User: The target is an anti-sigma factor antagonist from Cerasicoccus, possibly just one domain of it. The binder is a 67-residue minibinder.

Target sequence: MELKVIRADDEVSHIALIGRMDHNGVSVVELKFLASTASRHKPTIVDMSEVTFVVSLGIRMLLGAAKSLQAQGCKIALVKTQPLVAETLRLAKLDQIFVLADTEEEALEKILAK

Starting binder: QSIVKKILKKIKEIFDQLDDRVLKKWLNSDDDDDDDDDDDDDEISEAEQRIDEILAKYDEILEALLQ

Folding the sequences together gives this model.
């Protein structure tokens, strides 16, 4: 799995995850993911358009960031989540925790809303 | 496909065991660390344990699919 930083400024953290969020994929990116999201203390967008599969460890990584960002008053959005992954997240009730958005502009609007 | 529907149904059954209140309690738990309140600690530990149990069952389903 690969992580790309799209935007990291004073207002927003925006990253993309590419590949499978399986045990190996999460192990490779977890530290960079947390450093690029939770540790920045900014409203956060995670582009999931290239994520094909998520195991429990991937769900825990996303939840850990969401919990940390929520404690800092920051929202986190998942953008362009593939249909199976999106349905899994809804079934896991994570749509109550994450902003699920279809476009980057929708995600930005929602995570920056007061 | 019928197989995708069966998988989603199984996933739904597992995550239905996760109470919304349990998830929210874990999410809203502040790791202030030193609040050793026996009531709050028990509920947070139980919530984390339940999340772990459910996620482990989810992994079992996914492992079967990957094989």
């Amino acid at each position: 799995m690969e992580l790309k930083v799209i935007r990291a400024d004073d207002e927003v953290s925006h990253i993309a995850l590419i590949g499978r969020m399986d045990h190996n994929g999460v192990s490779v990116v977890e530290l960079k993911f947390l450093a690029s999201t939770a540790s920045r203390h900014k409203p956060t967008i995670v582009d999931m358009s290239e994520v094909t599969f998520v195991v429990s460890l991937g769900i825990r990584m996303l939840l850990g960031a969401a919990k940390s960002l929520q404690a800092q008053g920051c929202k986190i959005a998942l953008v362009k989540t593939q249909p199976l992954v999106a349905e899994t997240l809804r079934l896991a009730k994570l749509d109550q925790i994450f902003v699920l958005a279809d476009t980057e502009e929708e995600a930005l609007e929602k995570i920056l809303a007061k | 496909q019928s197989i995708v529907k069966k998988i989603l149904k199984k996933i739904k059954e597992i995550f239905d065991q996760l109470d919304d209140r349990v998830l929210k309690k874990w999410l809203n738990s502040d790791d202030d660390d030193d609040d050793d309140d026996d009531d709050d600690d028990d509920e947070i530990s139980e919530a984390e344990q339940r999340i772990d149990e459910i996620l482990a069952k989810y992994d079992e389903i996914l492992e079967a699919l990957l094989q």

What is the site like?

Advisor: It is mostly helical, with hydrophobic target residues such as Phe53, Ile59, Leu84, Leu91 and Ile97 alongside charged ones such as Arg60, Lys67 and Lys93. All three binder helices touch it. The structures and binding changes here are all computed, not measured. Each mutant is compared with the reference, the best design so far.

User: Is binding better with threonine in place of the binder's Asn28, or not?

Advisor: Not better; it is predicted to be about the same. Asn28, in helix 2, hydrogen-bonds to target Gln70, which threonine only grazes, while binder Leu8 picks up target Leu91. That bond seems dispensable. The reference stays.

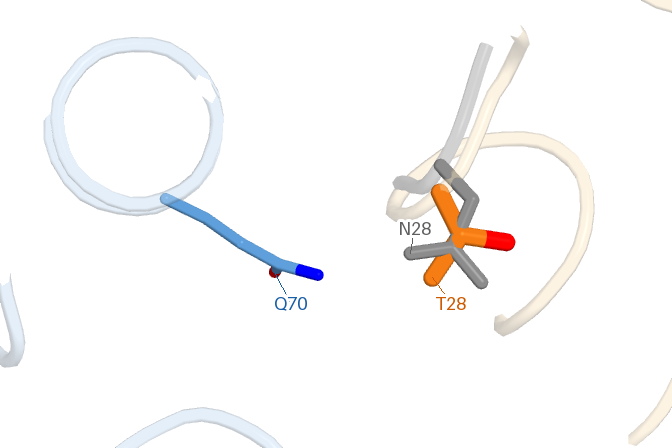
Threonine in place of Asn28 near target Gln70, with the old side chain gray, the new one orange and target residues blue. In every panel, a dashed line is a polar contact in that particular model; some don't hold up in repeat predictions, and the text doesn't count them.

User: If we swap in asparagine for the binder's Lys24, does it hold on any differently?

Advisor: Not really, by the prediction. This helix 2 lysine only brushes target Gln96, and asparagine has no lasting contact. Neighboring packing shifts a little, and the reference stays.

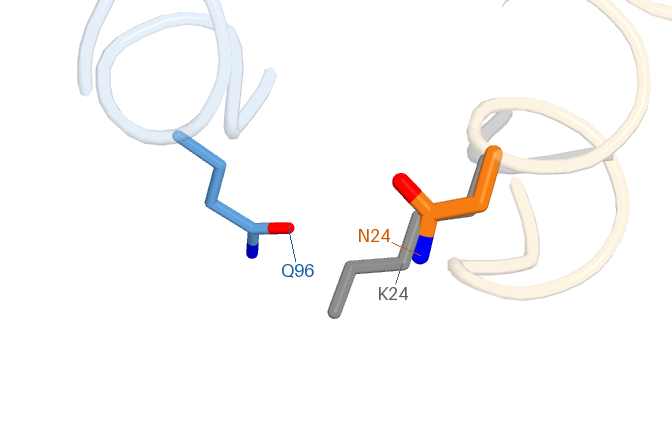
Asparagine in place of Lys24, with target Gln96.

User: Is the interaction likely to be reinforced by valine in place of binder Ile14 and tryptophan in place of Leu27?

Advisor: Yes, it is predicted to be reinforced, and this mutant becomes the reference. Position 14, in helix 1, is out of contact either way. In helix 2, tryptophan keeps leucine's packing against target Lys67, Gln70 and Ile97, reaches Ala66, and adds backbone hydrogen bonding with Lys67 and Gln70. Binder Leu23 gains target Leu94, though Asn28 loses its bond. The broad ring plausibly covers more surface, but neither mutation is tested alone.

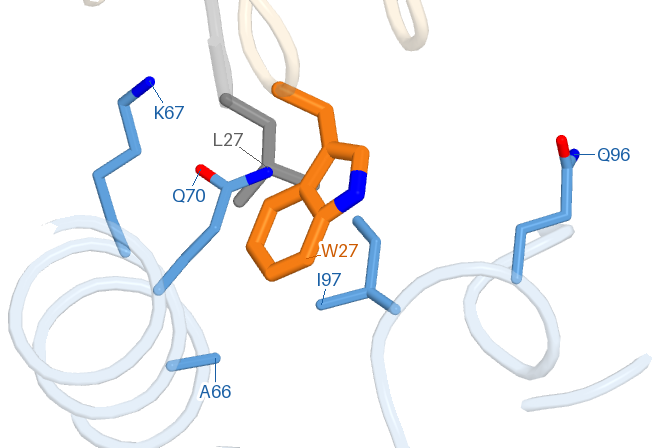
Tryptophan in place of Leu27, with target Ala66, Lys67, Gln70 and Ile97.

User: Is binding better with glutamate in place of both Ser29 and Tyr58 of the binder?

Advisor: No, it is predicted to be far worse, with no reliable bound arrangement. In the reference, loop residue Ser29 hydrogen-bonds to target Lys67. Tyr58, in helix 3, bonds to the target's Val54 backbone and lies against Val55, Ser56, Ile59 and Thr88. A charge probably suits that largely nonpolar patch poorly, though either mutation could contribute. Both are dropped.

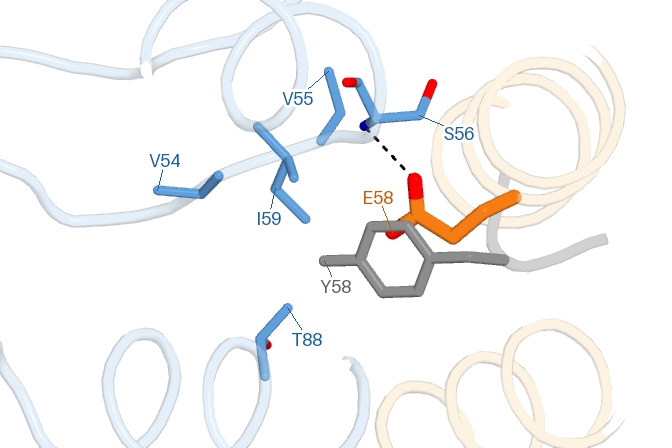
Glutamate in place of Tyr58, with target Val54, Val55, Ser56, Ile59 and Thr88.

User: With leucine in place of its Asp20, does the binder hold on differently?

Advisor: Not really; the modelled hold is much as before. This helix 2 position trades a hydrogen bond to target Gln96 for packing against Lys93 and Gln96. Binder Phe15 and Ser29 gain backbone bonds, without net benefit, so the reference stays.

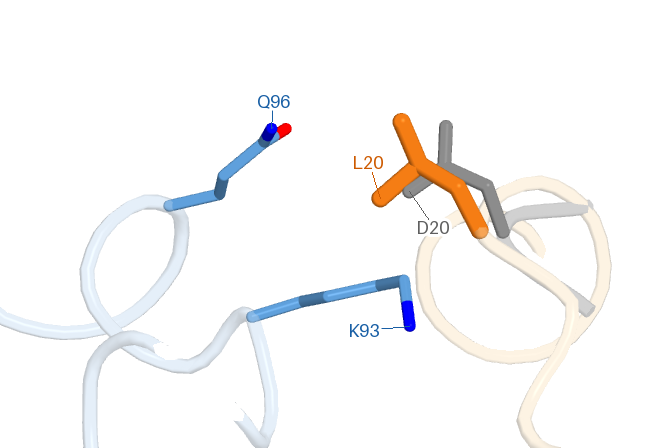
Leucine in place of Asp20, with target Lys93 and Gln96.

User: Would phenylalanine in place of both binder Leu23 and Leu66 reinforce the interaction?

Advisor: No, it is expected to be undermined, so neither is kept. Position 66, in helix 3, still meets target Phe53. Position 23, in helix 2, keeps target Leu94 and Ile97 but loses Lys93. Binder Leu18 also loses its backbone bond to Lys93, and Trp26 and Trp27 loosen around target Lys67, although Trp27 gains a bond to Gln70. A ring at 23 may disturb its neighbors, but the pair leaves that uncertain.

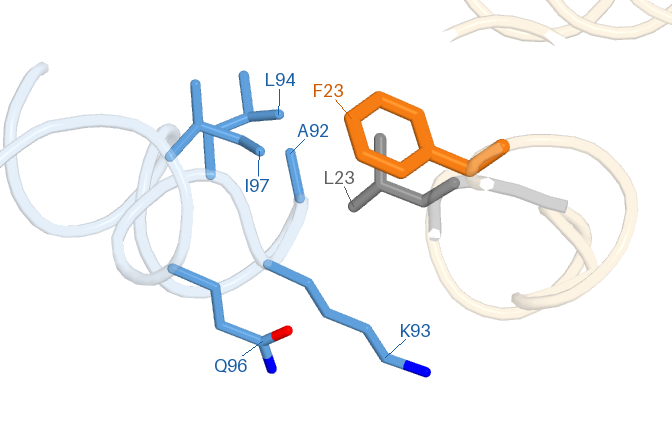
Phenylalanine in place of Leu23, with target Lys93, Leu94 and Ile97.

User: Is binding better with isoleucine in place of the binder's Leu55, or not?

Advisor: Not. It is predicted to be worse. From helix 3, leucine touches target Ser56, Ile59 and Arg60, whereas isoleucine misses Ile59. Branching nearer the backbone probably denies it that hydrophobic contact, despite the equal size. Leucine stays.

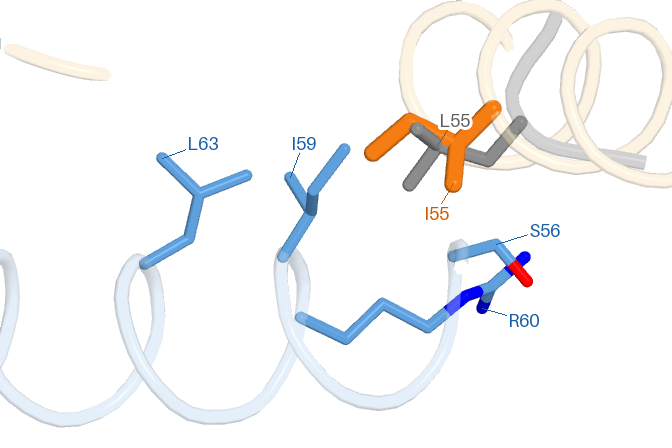
Isoleucine in place of Leu55, with target Ser56, Ile59 and Arg60.

User: If we put phenylalanine in place of binder Leu8 and histidine in place of Asp59, does the hold change?

Advisor: Yes, the modelled hold weakens, and both are dropped. In helix 1, phenylalanine meets target Leu84 and Glu87 just as leucine does. In helix 3, Asp59 hydrogen-bonds to the side chain and backbone of target Ser56, which histidine hardly reaches. Losing that polar anchor is the likelier cause, though it isn't isolated.

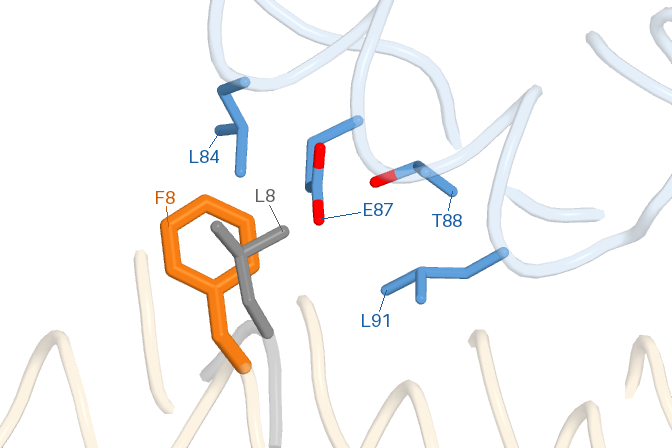
Phenylalanine in place of Leu8, with target Leu84 and Glu87.

User: Is the interaction likely to be reinforced by tyrosine in place of binder Leu23?

Advisor: No, the prediction has it undermined. Tyrosine retains the packing against target Lys93, Leu94 and Ile97, but binder Leu18 loses its backbone bond to Lys93, as in the phenylalanine mutant. This suggests that a ring here displaces the nearby loop. Leucine stays.

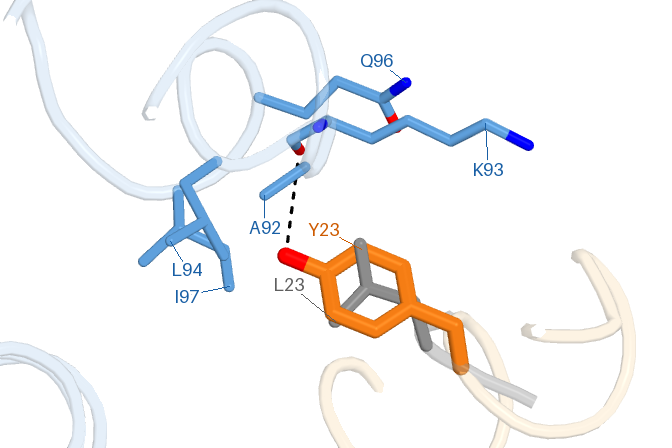
Tyrosine in place of Leu23, with target Lys93, Leu94 and Ile97.

User: Is binding better with serine in place of the binder's Gln1?

Advisor: Better, yes, in the prediction, and this is the new reference. Neither residue at this terminus stays in touch with the target. Binder Ser29 gains a backbone bond to target Lys67, but that also appears in the Asp20 mutant without benefit, so the contacts don't explain the gain.

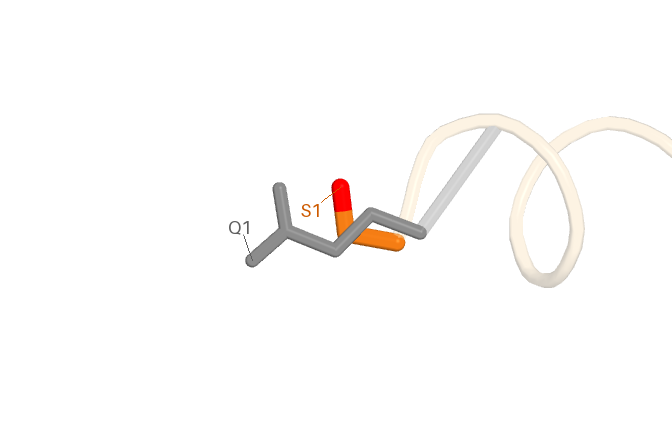
Serine in place of Gln1, with no target residue close enough to draw.

User: With phenylalanine in place of its Ile7, does the binder hold on any differently?

Advisor: Yes, it is predicted to hold on better, making this the reference. Ile7, in helix 1, has no lasting target contact, while phenylalanine reaches target Leu84. Binder Ile11 gains target Thr88, though Leu62 loses target Phe53. The longer side chain seems to extend the hydrophobic interface.

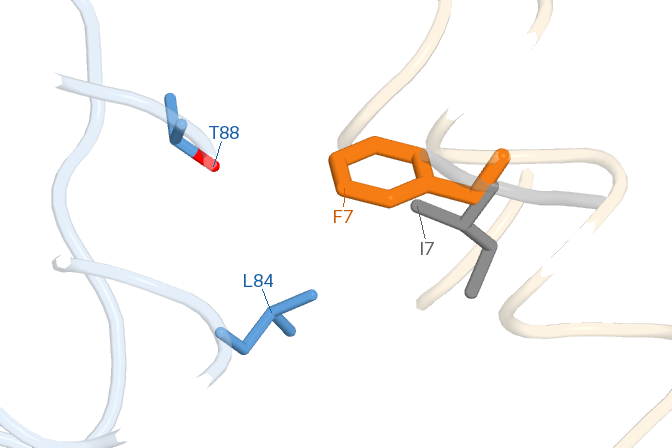
Phenylalanine in place of Ile7, with target Leu84 and Thr88.

User: Would tryptophan in place of that Phe7 reinforce the interaction?

Advisor: No, it is predicted to be badly undermined. Tryptophan leaves target Leu84 for Phe53, and binder Ile11 loses target Thr88, although Leu62 regains target Phe53. The larger ring probably cannot fit where phenylalanine does. Phe7 stays.

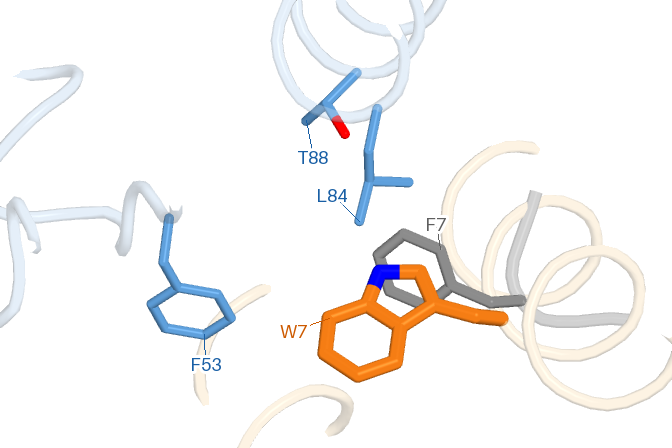
Tryptophan in place of Phe7, with target Phe53, Leu84 and Thr88.

User: Is binding better with alanine in place of binder Asp31, or not?

Advisor: Not better; the prediction is essentially unchanged. Neither side chain at this loop position engages the target, and new packing of binder Asp20 against target Lys93 makes little difference. The reference stays.

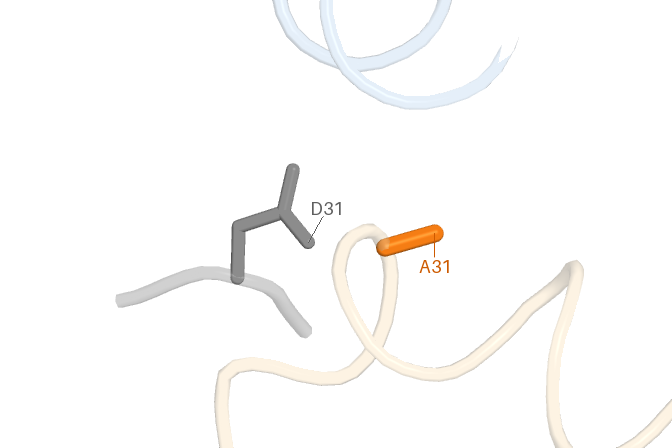
Alanine in place of Asp31, with the old binder laid onto the new pose and no target residue close enough to draw.

User: If we put methionine in place of binder Val4 and proline in place of Asp19, does the hold change?

Advisor: Yes, the computed hold is far weaker, so both are dropped. In helix 1, methionine rests on target Leu84, which valine only skims, and loop position 19 has no steady contact either way. Contacts don't explain the loss. Proline may strain the loop, but it isn't tested alone.

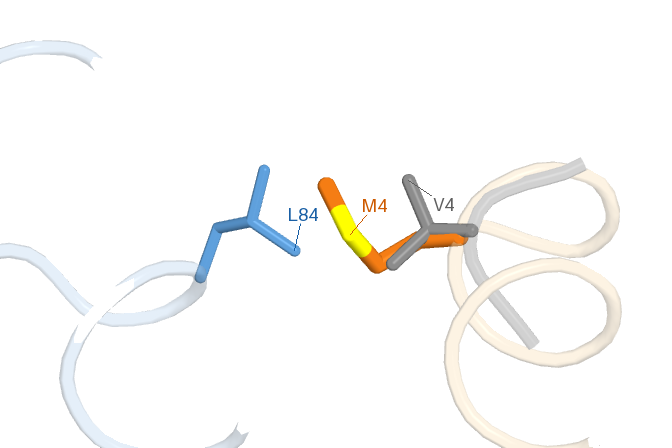
Methionine in place of Val4, with target Leu84.

User: Is the interaction likely to be reinforced by alanine in place of binder Leu8 and tyrosine in place of Phe15?

Advisor: No, it is predicted to be severely undermined, leaving no dependable pose. In the reference, these helix 1 residues cover the target, Leu8 at Leu84 and Glu87, and Phe15 at Leu91 and Ala92. Alanine removes bulk and tyrosine brings a hydroxyl to a nonpolar patch, so either could be responsible. Neither is kept.

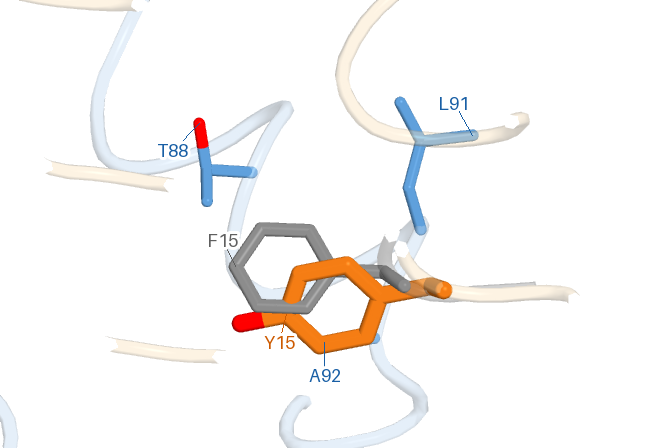
Tyrosine in place of Phe15, with target Thr88, Leu91 and Ala92.

User: Is binding better with alanine in place of the binder's Ser29?

Advisor: Not better; it is expected to be about the same. The side-chain hydrogen bond to target Lys67 goes while the backbone one remains, so the hydroxyl appears optional. The reference stays.

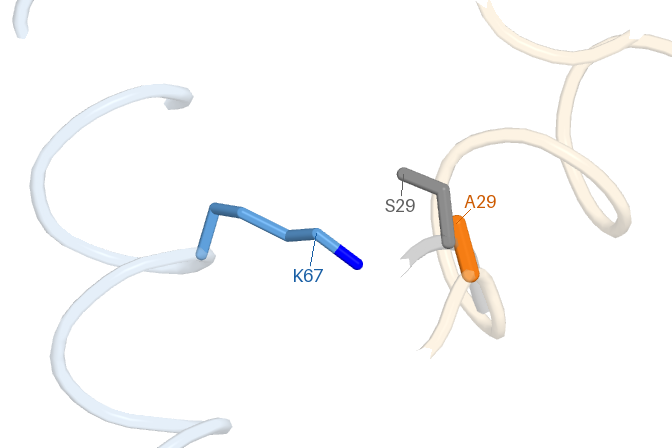
Alanine in place of Ser29, with target Lys67.

User: Which design comes out best overall?

Advisor: The one carrying Ser1, Phe7, Val14 and Trp27. Its interface is modelled confidently, and it is predicted to bind far better than the start.

Final binder: SSIVKKFLKKIKEVFDQLDDRVLKKWWNSDDDDDDDDDDDDDEISEAEQRIDEILAKYDEILEALLQ

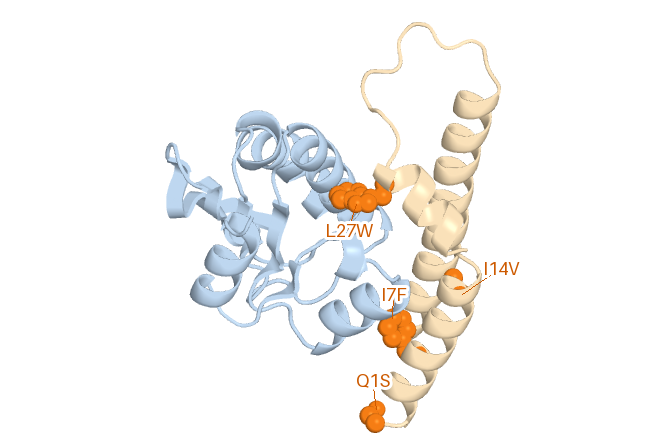
The final complex, with the target pale blue, the binder pale orange and side chains that differ from the start as orange spheres.

User: What does this target want from a binder?

Advisor: The predictions favor closely fitted hydrophobic side chains with a few polar anchors. In helix 1, that means Phe7, Leu8, Ile11 and Phe15 over the target's Leu84 to Ala92 stretch. In helix 2, it means Leu23 against target Leu94 and Ile97, with Trp26 and probably Trp27 around target Lys67, and room for binder Leu18 to bond to target Lys93. In helix 3, it means Leu55 and Tyr58 against target Ile59, Asp59 bonding to target Ser56, and Asp52 pairing with target Arg60. Binder positions 20, 24, 28 and 31, and the hydroxyl at 29, look more forgiving.

The predictions argue against tryptophan at binder position 7, aromatic rings at 23 and isoleucine at 55. On weaker evidence, from paired mutations, they also discourage glutamate at 58, histidine at 59, proline at 19, alanine at 8 and tyrosine at 15.